Student: The target is a bacterial DUF4160 domain-containing protein: MPTLFRAGPYRFFCYAGDRDEPPHVHVERDDNEIKFWLKPIRLQKNKGFNTIEINRIQKLVEENQRQLLEAWNDFFDIGDT

The starting design is an 88-residue minibinder: PLTLEEIEARMEQNNKTYDSTMAIIDAAVKQAEALDAAAAGQGQGSEEAYAIADEAMAKNMPVGDDNERLLKQQQQLKKQQKKKQQHQ

The predicted pose of the binder on its target:
Amino acid sequence: MPTLFRAGPYRFFCYAGDRDEPPHVHVERDDNEIKFWLKPIRLQKNKGFNTIEINRIQKLVEENQRQLLEAWNDFFDIGDT
Amino acid sequence: PLTLEEIEARMEQNNKTYDSTMAIIDAAVKQAEALDAAAAGQGQGSEEAYAIADEAMAKNMPVGDDNERLLKQQQQLKKQQKKKQQHQ
Repeated sequence: MPTLFRAGPYRFFCYAGDRDEPPHVHVERDDNEIKFWLKPIRLQKNKGFNTIEINRIQKLVEENQRQLLEAWNDFFDIGDT
Repeated sequence: PLTLEEIEARMEQNNKTYDSTMAIIDAAVKQAEALDAAAAGQGQGSEEAYAIADEAMAKNMPVGDDNERLLKQQQQLKKQQKKKQQHQ
């Protein structure tokens, strides 16, 4: 599970098996995990994060969307043309 | 069973609902943070604003679950369309 990005206590990562899904990111802290689609940014699934953290993580995803998309494409070796 | 057109329309409606609900959540969190700052970190006045955000998020979770189900149906239908084209 390669790390795409770190922000404070949050680790942004992807699963190797997710290549054929739309671009997305998983975010974890401790035993909590959340999934956001990236095009457009949408909360898909939440395990354990409360509303305050979900809102904060969505803002982090919005602020770093371009970097996360680039990391997704780079990890899966997807040409961006 | 839903058609690809019906799935896409429903997902678009869910996206609009998501955006509206997240705006409510964002406004409530900002209000709570402003109340905390005004109370010099006491946090007493912000509890009601955080509760508003919690309620809105709880309503938004079924929308996300519905979109996940629709996305799976969409992917399955696209696979079926490819399979039919290969047999023709």

How does it sit?

Tutor: Two binder helices meet the target. On the first, Asn15 and Asp19 engage target Arg42, Tyr18 lies against Arg42 and Leu43, and Asp26 pairs with Lys59. On the second, Tyr50 rests on target Ile52, Met57 covers Thr51 and Ile54, and Glu68 hydrogen-bonds to Gln44. All structures and binding changes here are computed, not measured. We compare each design with the reference, the best one so far.

Student: What's the likely effect of aspartate 19 to asparagine with leucine 71 to isoleucine?

Tutor: Likely no real change in binding, so the reference stands. Neutral Asn19 gives up the salt bridge to target Arg42. Ile71 keeps leucine's contact with target Pro22 and adds Trp37, while binder Gln75 also reaches Pro22. These changes may cancel, or may each matter little.

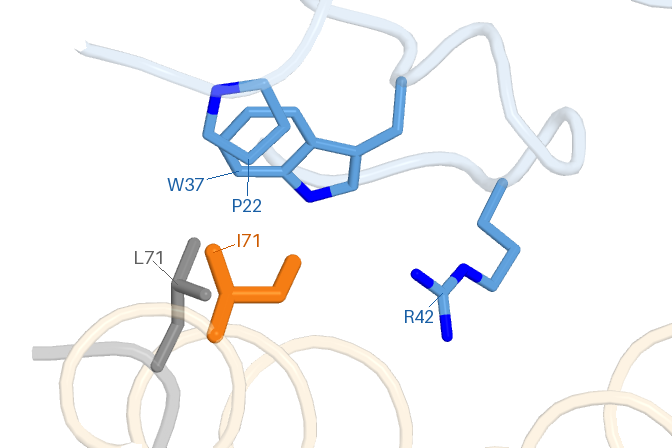
Leucine 71 to isoleucine near target Pro22, Trp37 and Arg42, with the old side chain gray, the new orange and target residues blue. Throughout, dashed lines are the polar contacts of just the one model drawn; the text follows the consensus of the predictions, so the two can differ.

Student: True or false: glycine 64 to alanine would boost affinity.

Tutor: True, predicted affinity rises, and this becomes the reference. Either residue only grazes target Leu43 and Gln44, though binder Asp26 gains a hydrogen bond to target Asn55. Alanine favors a helix more than glycine does, so it may steady the second helix.

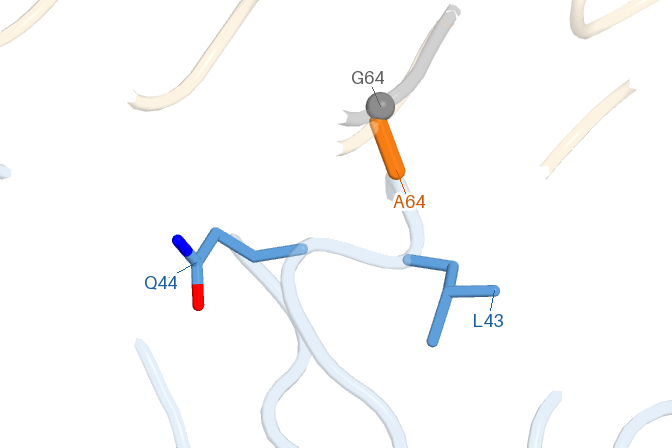
Glycine 64 to alanine beside target Leu43 and Gln44.

Student: Tell me plainly whether aspartate 19 to asparagine, glutamate 33 to aspartate and alanine 53 to glycine together help or harm.

Tutor: They harm predicted binding. Asn19 trades the salt bridge with target Arg42 for a hydrogen bond, Asp33 loses a faint contact with Arg56, and Gly53 still skims Thr51. All three replacements are poorer helix formers, a possible cause, but none can be singled out.

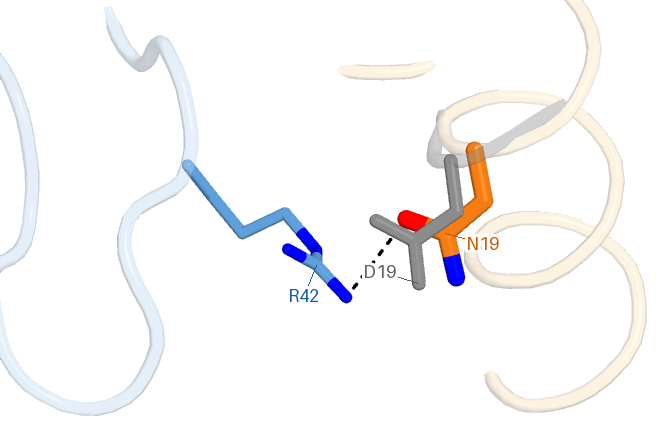
Aspartate 19 to asparagine beside target Arg42.

Student: If we swap aspartate 26 to asparagine, does the binder hold on any differently?

Tutor: Not really; the modelled hold is about the same, and we keep the aspartate. Asn26 preserves the hydrogen bond to target Asn55 and replaces the Lys59 salt bridge with another hydrogen bond. The charge seems dispensable.

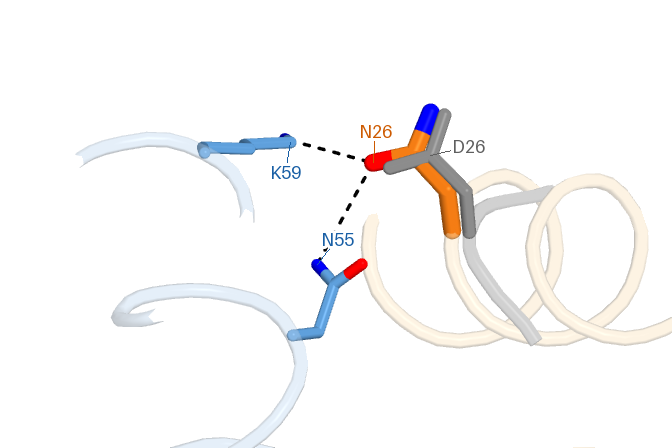
Aspartate 26 to asparagine near target Asn55 and Lys59.

Student: Can tyrosine 18 to phenylalanine, aspartate 26 to glutamate and tyrosine 50 to glycine be regarded as beneficial?

Tutor: No, the set is predicted to be detrimental. Phe18 lacks the hydroxyl that bonded to target Gln58 and the Leu43 backbone, and touches only Arg42. Glu26 keeps Lys59 but lets go of Asn55, and Gly50 has no side chain to cover Ile52. Binder Val29 moves against Ile52 and Asn55, apparently without making up for the losses.

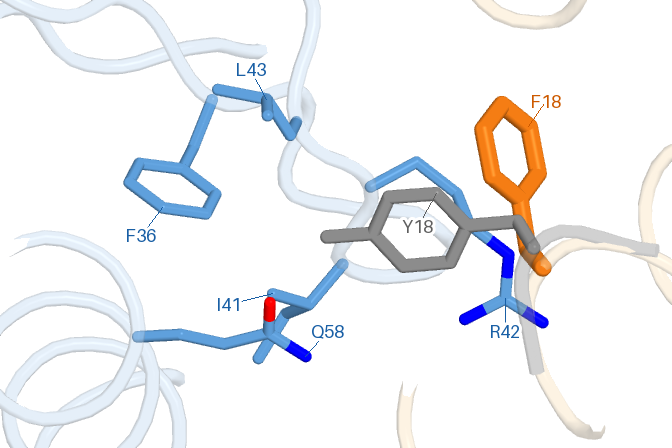
Tyrosine 18 to phenylalanine near target Arg42, Leu43 and Gln58.

Student: I'm deciding whether to order glutamate 33 to leucine with tyrosine 50 to arginine. Better or worse than the reference?

Tutor: Better, by the prediction, and both carry forward. Glu33 only brushed target Arg56, whereas Leu33 settles against Ile52. Arg50 lies on Ile52 as the tyrosine did, and binder Val29 joins them, though Ile25 leaves target Asn55. Surrounding a hydrophobic side chain with more carbon plausibly explains the gain.

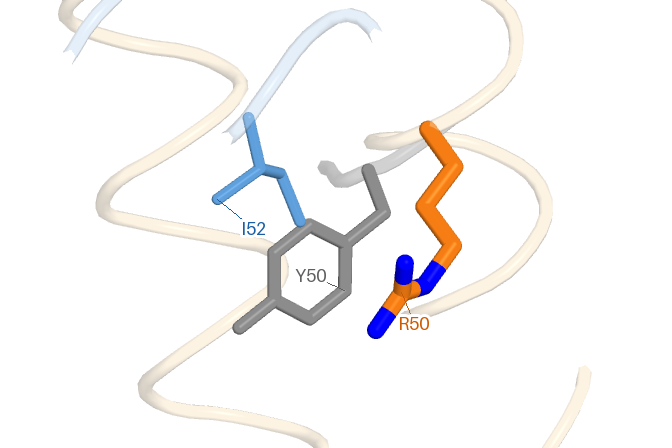
Tyrosine 50 to arginine beside target Ile52.

Student: What should I expect from aspartate 19 to leucine?

Tutor: Likely much the same binding, so the reference stays. The salt bridge to target Arg42 disappears and Leu19 makes no lasting contact in its place. That suggests the bridge contributes little, as is common for charge pairs exposed to water.

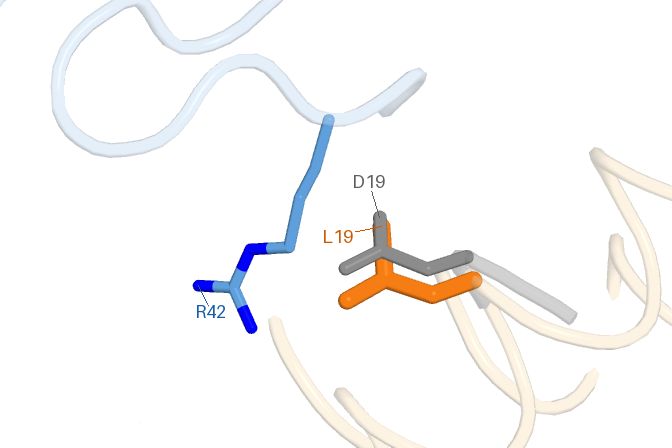
Aspartate 19 to leucine near target Arg42.

Student: True or false: alanine 40 to glycine with proline 62 to arginine would raise affinity.

Tutor: True, computed affinity goes up, giving a new reference. Neither position makes steady contact with the target before or after, and binder Glu68 actually loses its packing against target Gln44. The contacts don't explain this gain, though removing a proline could relax the second helix.

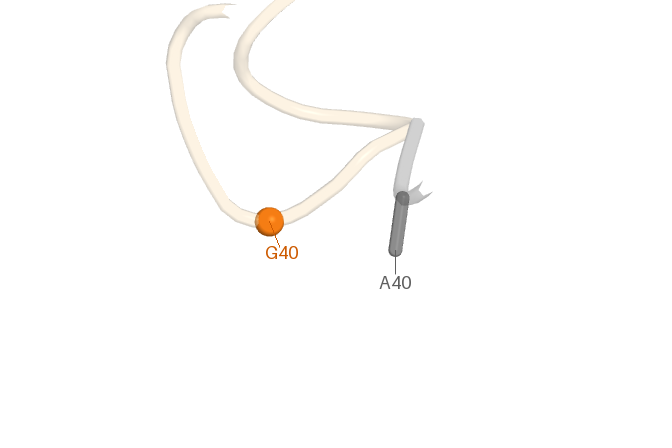
Alanine 40 to glycine, with the old binder laid onto the new pose and no target residue close enough to draw.

Student: Plainly, does aspartate 26 to tyrosine help or harm?

Tutor: It harms, in the model. Aspartate bonded to target Asn55 and paired with Lys59; the ring instead leans on Asn55 and hydrogen-bonds to Gln58. Binder Asn15 loses its bond to target Arg42, and binder Met22 comes off Gln58. The bulk may disturb how the first helix sits.

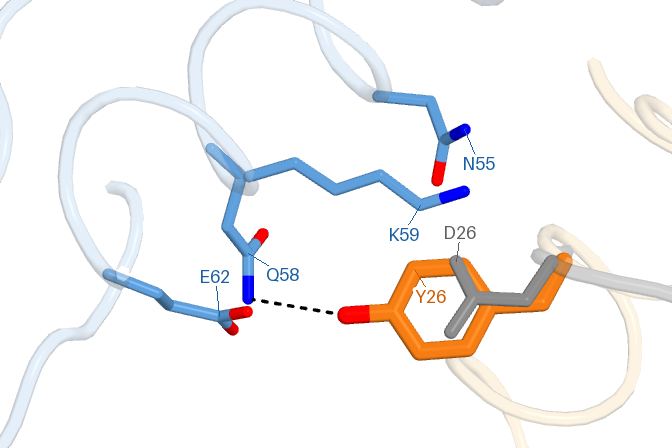
Aspartate 26 to tyrosine among target Asn55, Gln58, Lys59 and Glu62.

Student: If we swap aspartate 26 to asparagine in the current reference, does the hold change?

Tutor: Not really, as predicted here, and the reference is unchanged. Asn26 keeps target Asn55 but not Lys59. Hydrogen bonds from binder Asn15 to target Arg42 and from Tyr18 to Gln58 also drop out, so the interface seems to tolerate some polar losses.

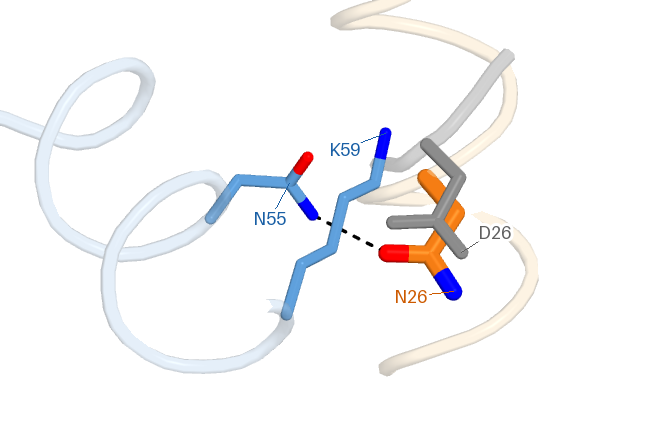
Aspartate 26 to asparagine beside target Asn55 and Lys59.

Student: Would tyrosine 18 to phenylalanine, aspartate 19 to glutamine and aspartate 26 to glutamate benefit engagement of the target?

Tutor: No, together they weaken predicted binding. Phe18 stays against target Arg42 and Leu43 without tyrosine's hydrogen bonds, Gln19 drops the Arg42 salt bridge, and the longer Glu26 holds Lys59 but misses Asn55. Every position 26 variant so far that loses the Asn55 hydrogen bond fares worse, although the glutamate never comes alone.

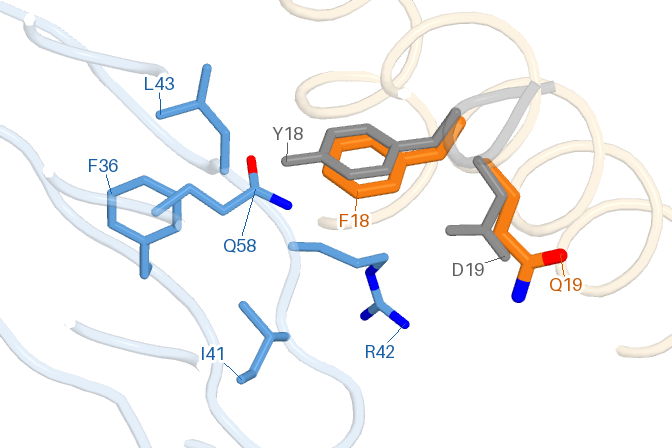
Tyrosine 18 to phenylalanine and aspartate 19 to glutamine near target Arg42, Leu43 and Gln58.

Student: Suppose I order aspartate 19 to tyrosine, alanine 53 to asparagine and methionine 57 to tyrosine. Better or worse?

Tutor: Far worse in the prediction. The binder can't be placed reliably, so there are no new contacts to read. In the reference, Asp19 pairs with target Arg42, Ala53 sits just by Thr51, and Met57 fits against Thr51 and Ile54. All three swaps add bulk, so crowding is a reasonable guess.

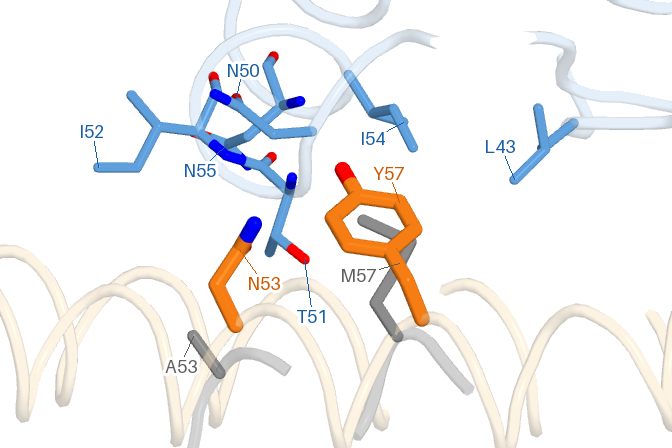
Methionine 57 to tyrosine and alanine 53 to asparagine, laid onto the earlier pose near target Thr51, Ile52 and Ile54.

Student: What's the likely effect of methionine 11 to lysine, aspartate 19 to leucine and threonine 21 to asparagine?

Tutor: Likely a gain in binding, and all three enter the reference. Leu19 exchanges the salt bridge for a light touch on target Arg42, while positions 11 and 21 have no steady target contact either way. Leu19 alone made no real difference earlier, and the contacts leave this improvement unexplained.

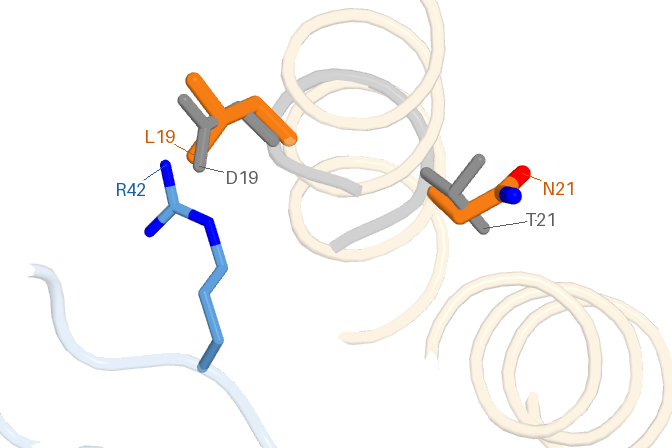
Aspartate 19 to leucine and threonine 21 to asparagine, with target Arg42.

Student: True or false: tyrosine 18 to phenylalanine by itself would increase affinity.

Tutor: False; predicted affinity stays level, and tyrosine remains. Phe18 rests on target Arg42 but loses both Leu43 and Gln58. The hydroxyl therefore looks optional here, which cautions against blaming this swap alone for the earlier losses.

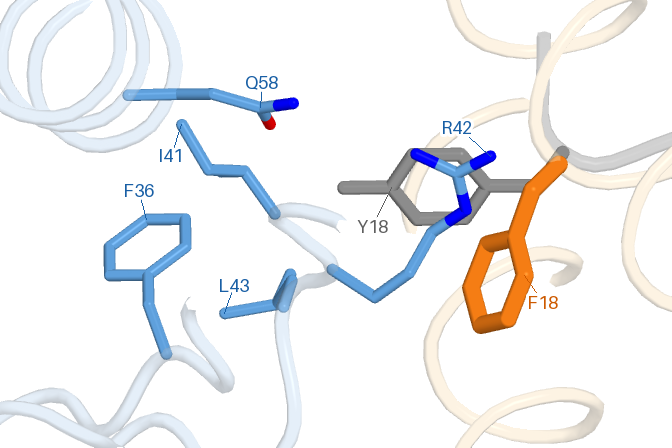
Tyrosine 18 to phenylalanine beside target Arg42, Leu43 and Gln58.

Student: Do serine 20 to glutamate, aspartate 26 to asparagine and alanine 27 to proline help or harm?

Tutor: They help modelled binding and make the new reference. Asn26 bonds to target Asn55 just as aspartate did, and positions 20 and 27 stay off the target. Binder Ala64 and Glu68 now press on target Leu43 and Gln44 respectively, while binder Met22, Ile25 and Met61 lose contacts. Proline might bend the first helix and reseat the binder, but its role isn't isolated.

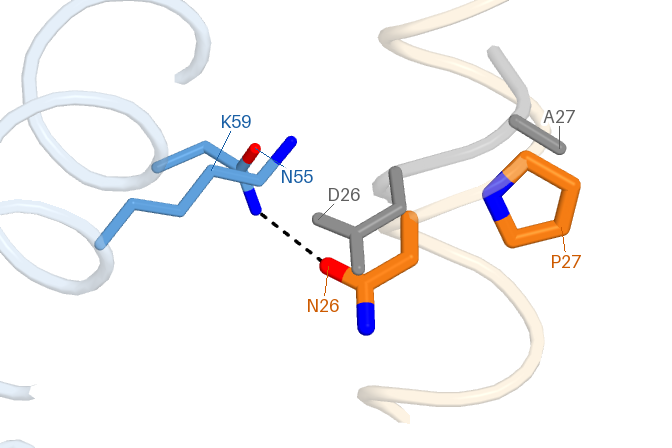
Aspartate 26 to asparagine and alanine 27 to proline near target Asn55 and Lys59.

Student: With tyrosine 18 to phenylalanine and methionine 57 to isoleucine, does the binder hold on differently?

Tutor: Yes, the predicted hold is far weaker, and no trustworthy arrangement emerges. The swaps remove Tyr18's hydrogen-bonding hydroxyl and replace the flexible Met57, which lay on target Thr51 and Ile54, with a stiffer, branched side chain. Phe18 alone was tolerated in the previous reference, so suspicion falls on Ile57 or the combination.

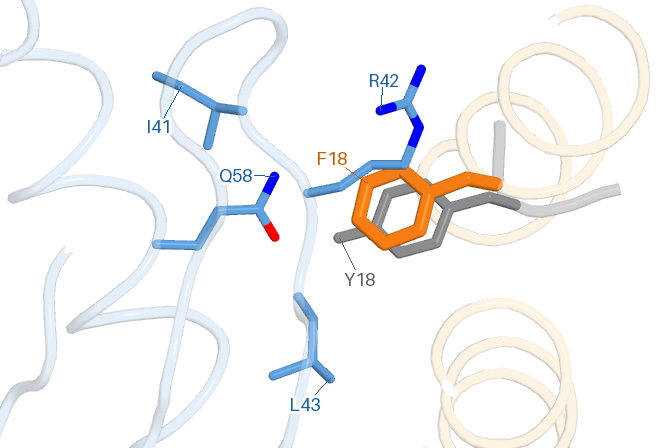
Tyrosine 18 to phenylalanine with target Ile41, Arg42, Leu43 and Gln58.

Student: Can alanine 64 to leucine be considered beneficial?

Tutor: No, it is computed to be detrimental. Leu64 meets target Leu43 and Gln44 as alanine does, but binder Glu68 loses hold of Gln44 and Tyr18 loses its bond to Gln58. The larger side chain probably props the surfaces apart.

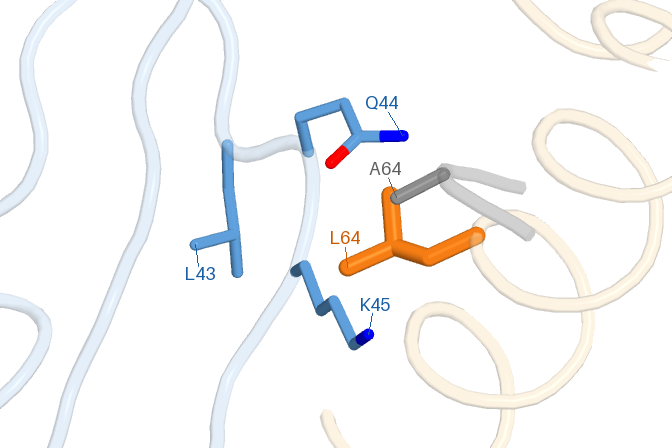
Alanine 64 to leucine beside target Leu43, Gln44 and Lys45.

Student: Which design is best overall?

Tutor: The reference that gained Glu20, Asn26 and Pro27. It also carries Lys11, Leu19, Asn21, Leu33, Gly40, Arg50, Arg62 and Ala64. It has a confidently modelled interface and is predicted to bind far better than the start.

Its sequence is: PLTLEEIEARKEQNNKTYLENMAIINPAVKQALALDAAAGGQGQGSEEARAIADEAMAKNMRVADDNERLLKQQQQLKKQQKKKQQHQ

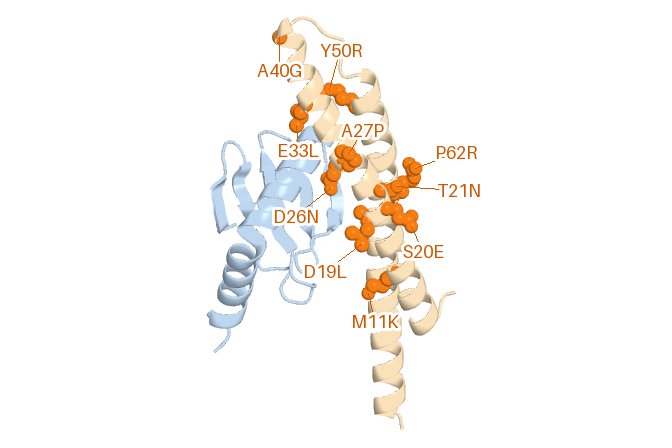
The whole final complex, target pale blue and binder pale orange, with side chains that differ from the start as orange spheres.

Student: So what does this target want from a binder?

Tutor: The predictions favor covering two neighboring surfaces. Along the target's strand, an aromatic residue at binder position 18 lies on Arg42, supported by Asn15 and Leu19, with no salt bridge required there. Position 64 suits alanine, better than either glycine or leucine, against Leu43 and Gln44. Nearby, binder Glu68 bonds to target Gln44 and Asp65 pairs with Lys45.

On the target's helix, they favor carbon-rich contact around Ile52 from binder Val29 and Arg50, flexible Met57 against Thr51 and Ile54, and a hydrogen bond from binder Asp54 to Thr51. Position 26 suits a short polar residue, aspartate or asparagine, that reaches target Asn55.

They argue against bulk at positions 26 and 64. Replacing Met57 also looks risky: both designs that do so fare far worse, though each carries other swaps.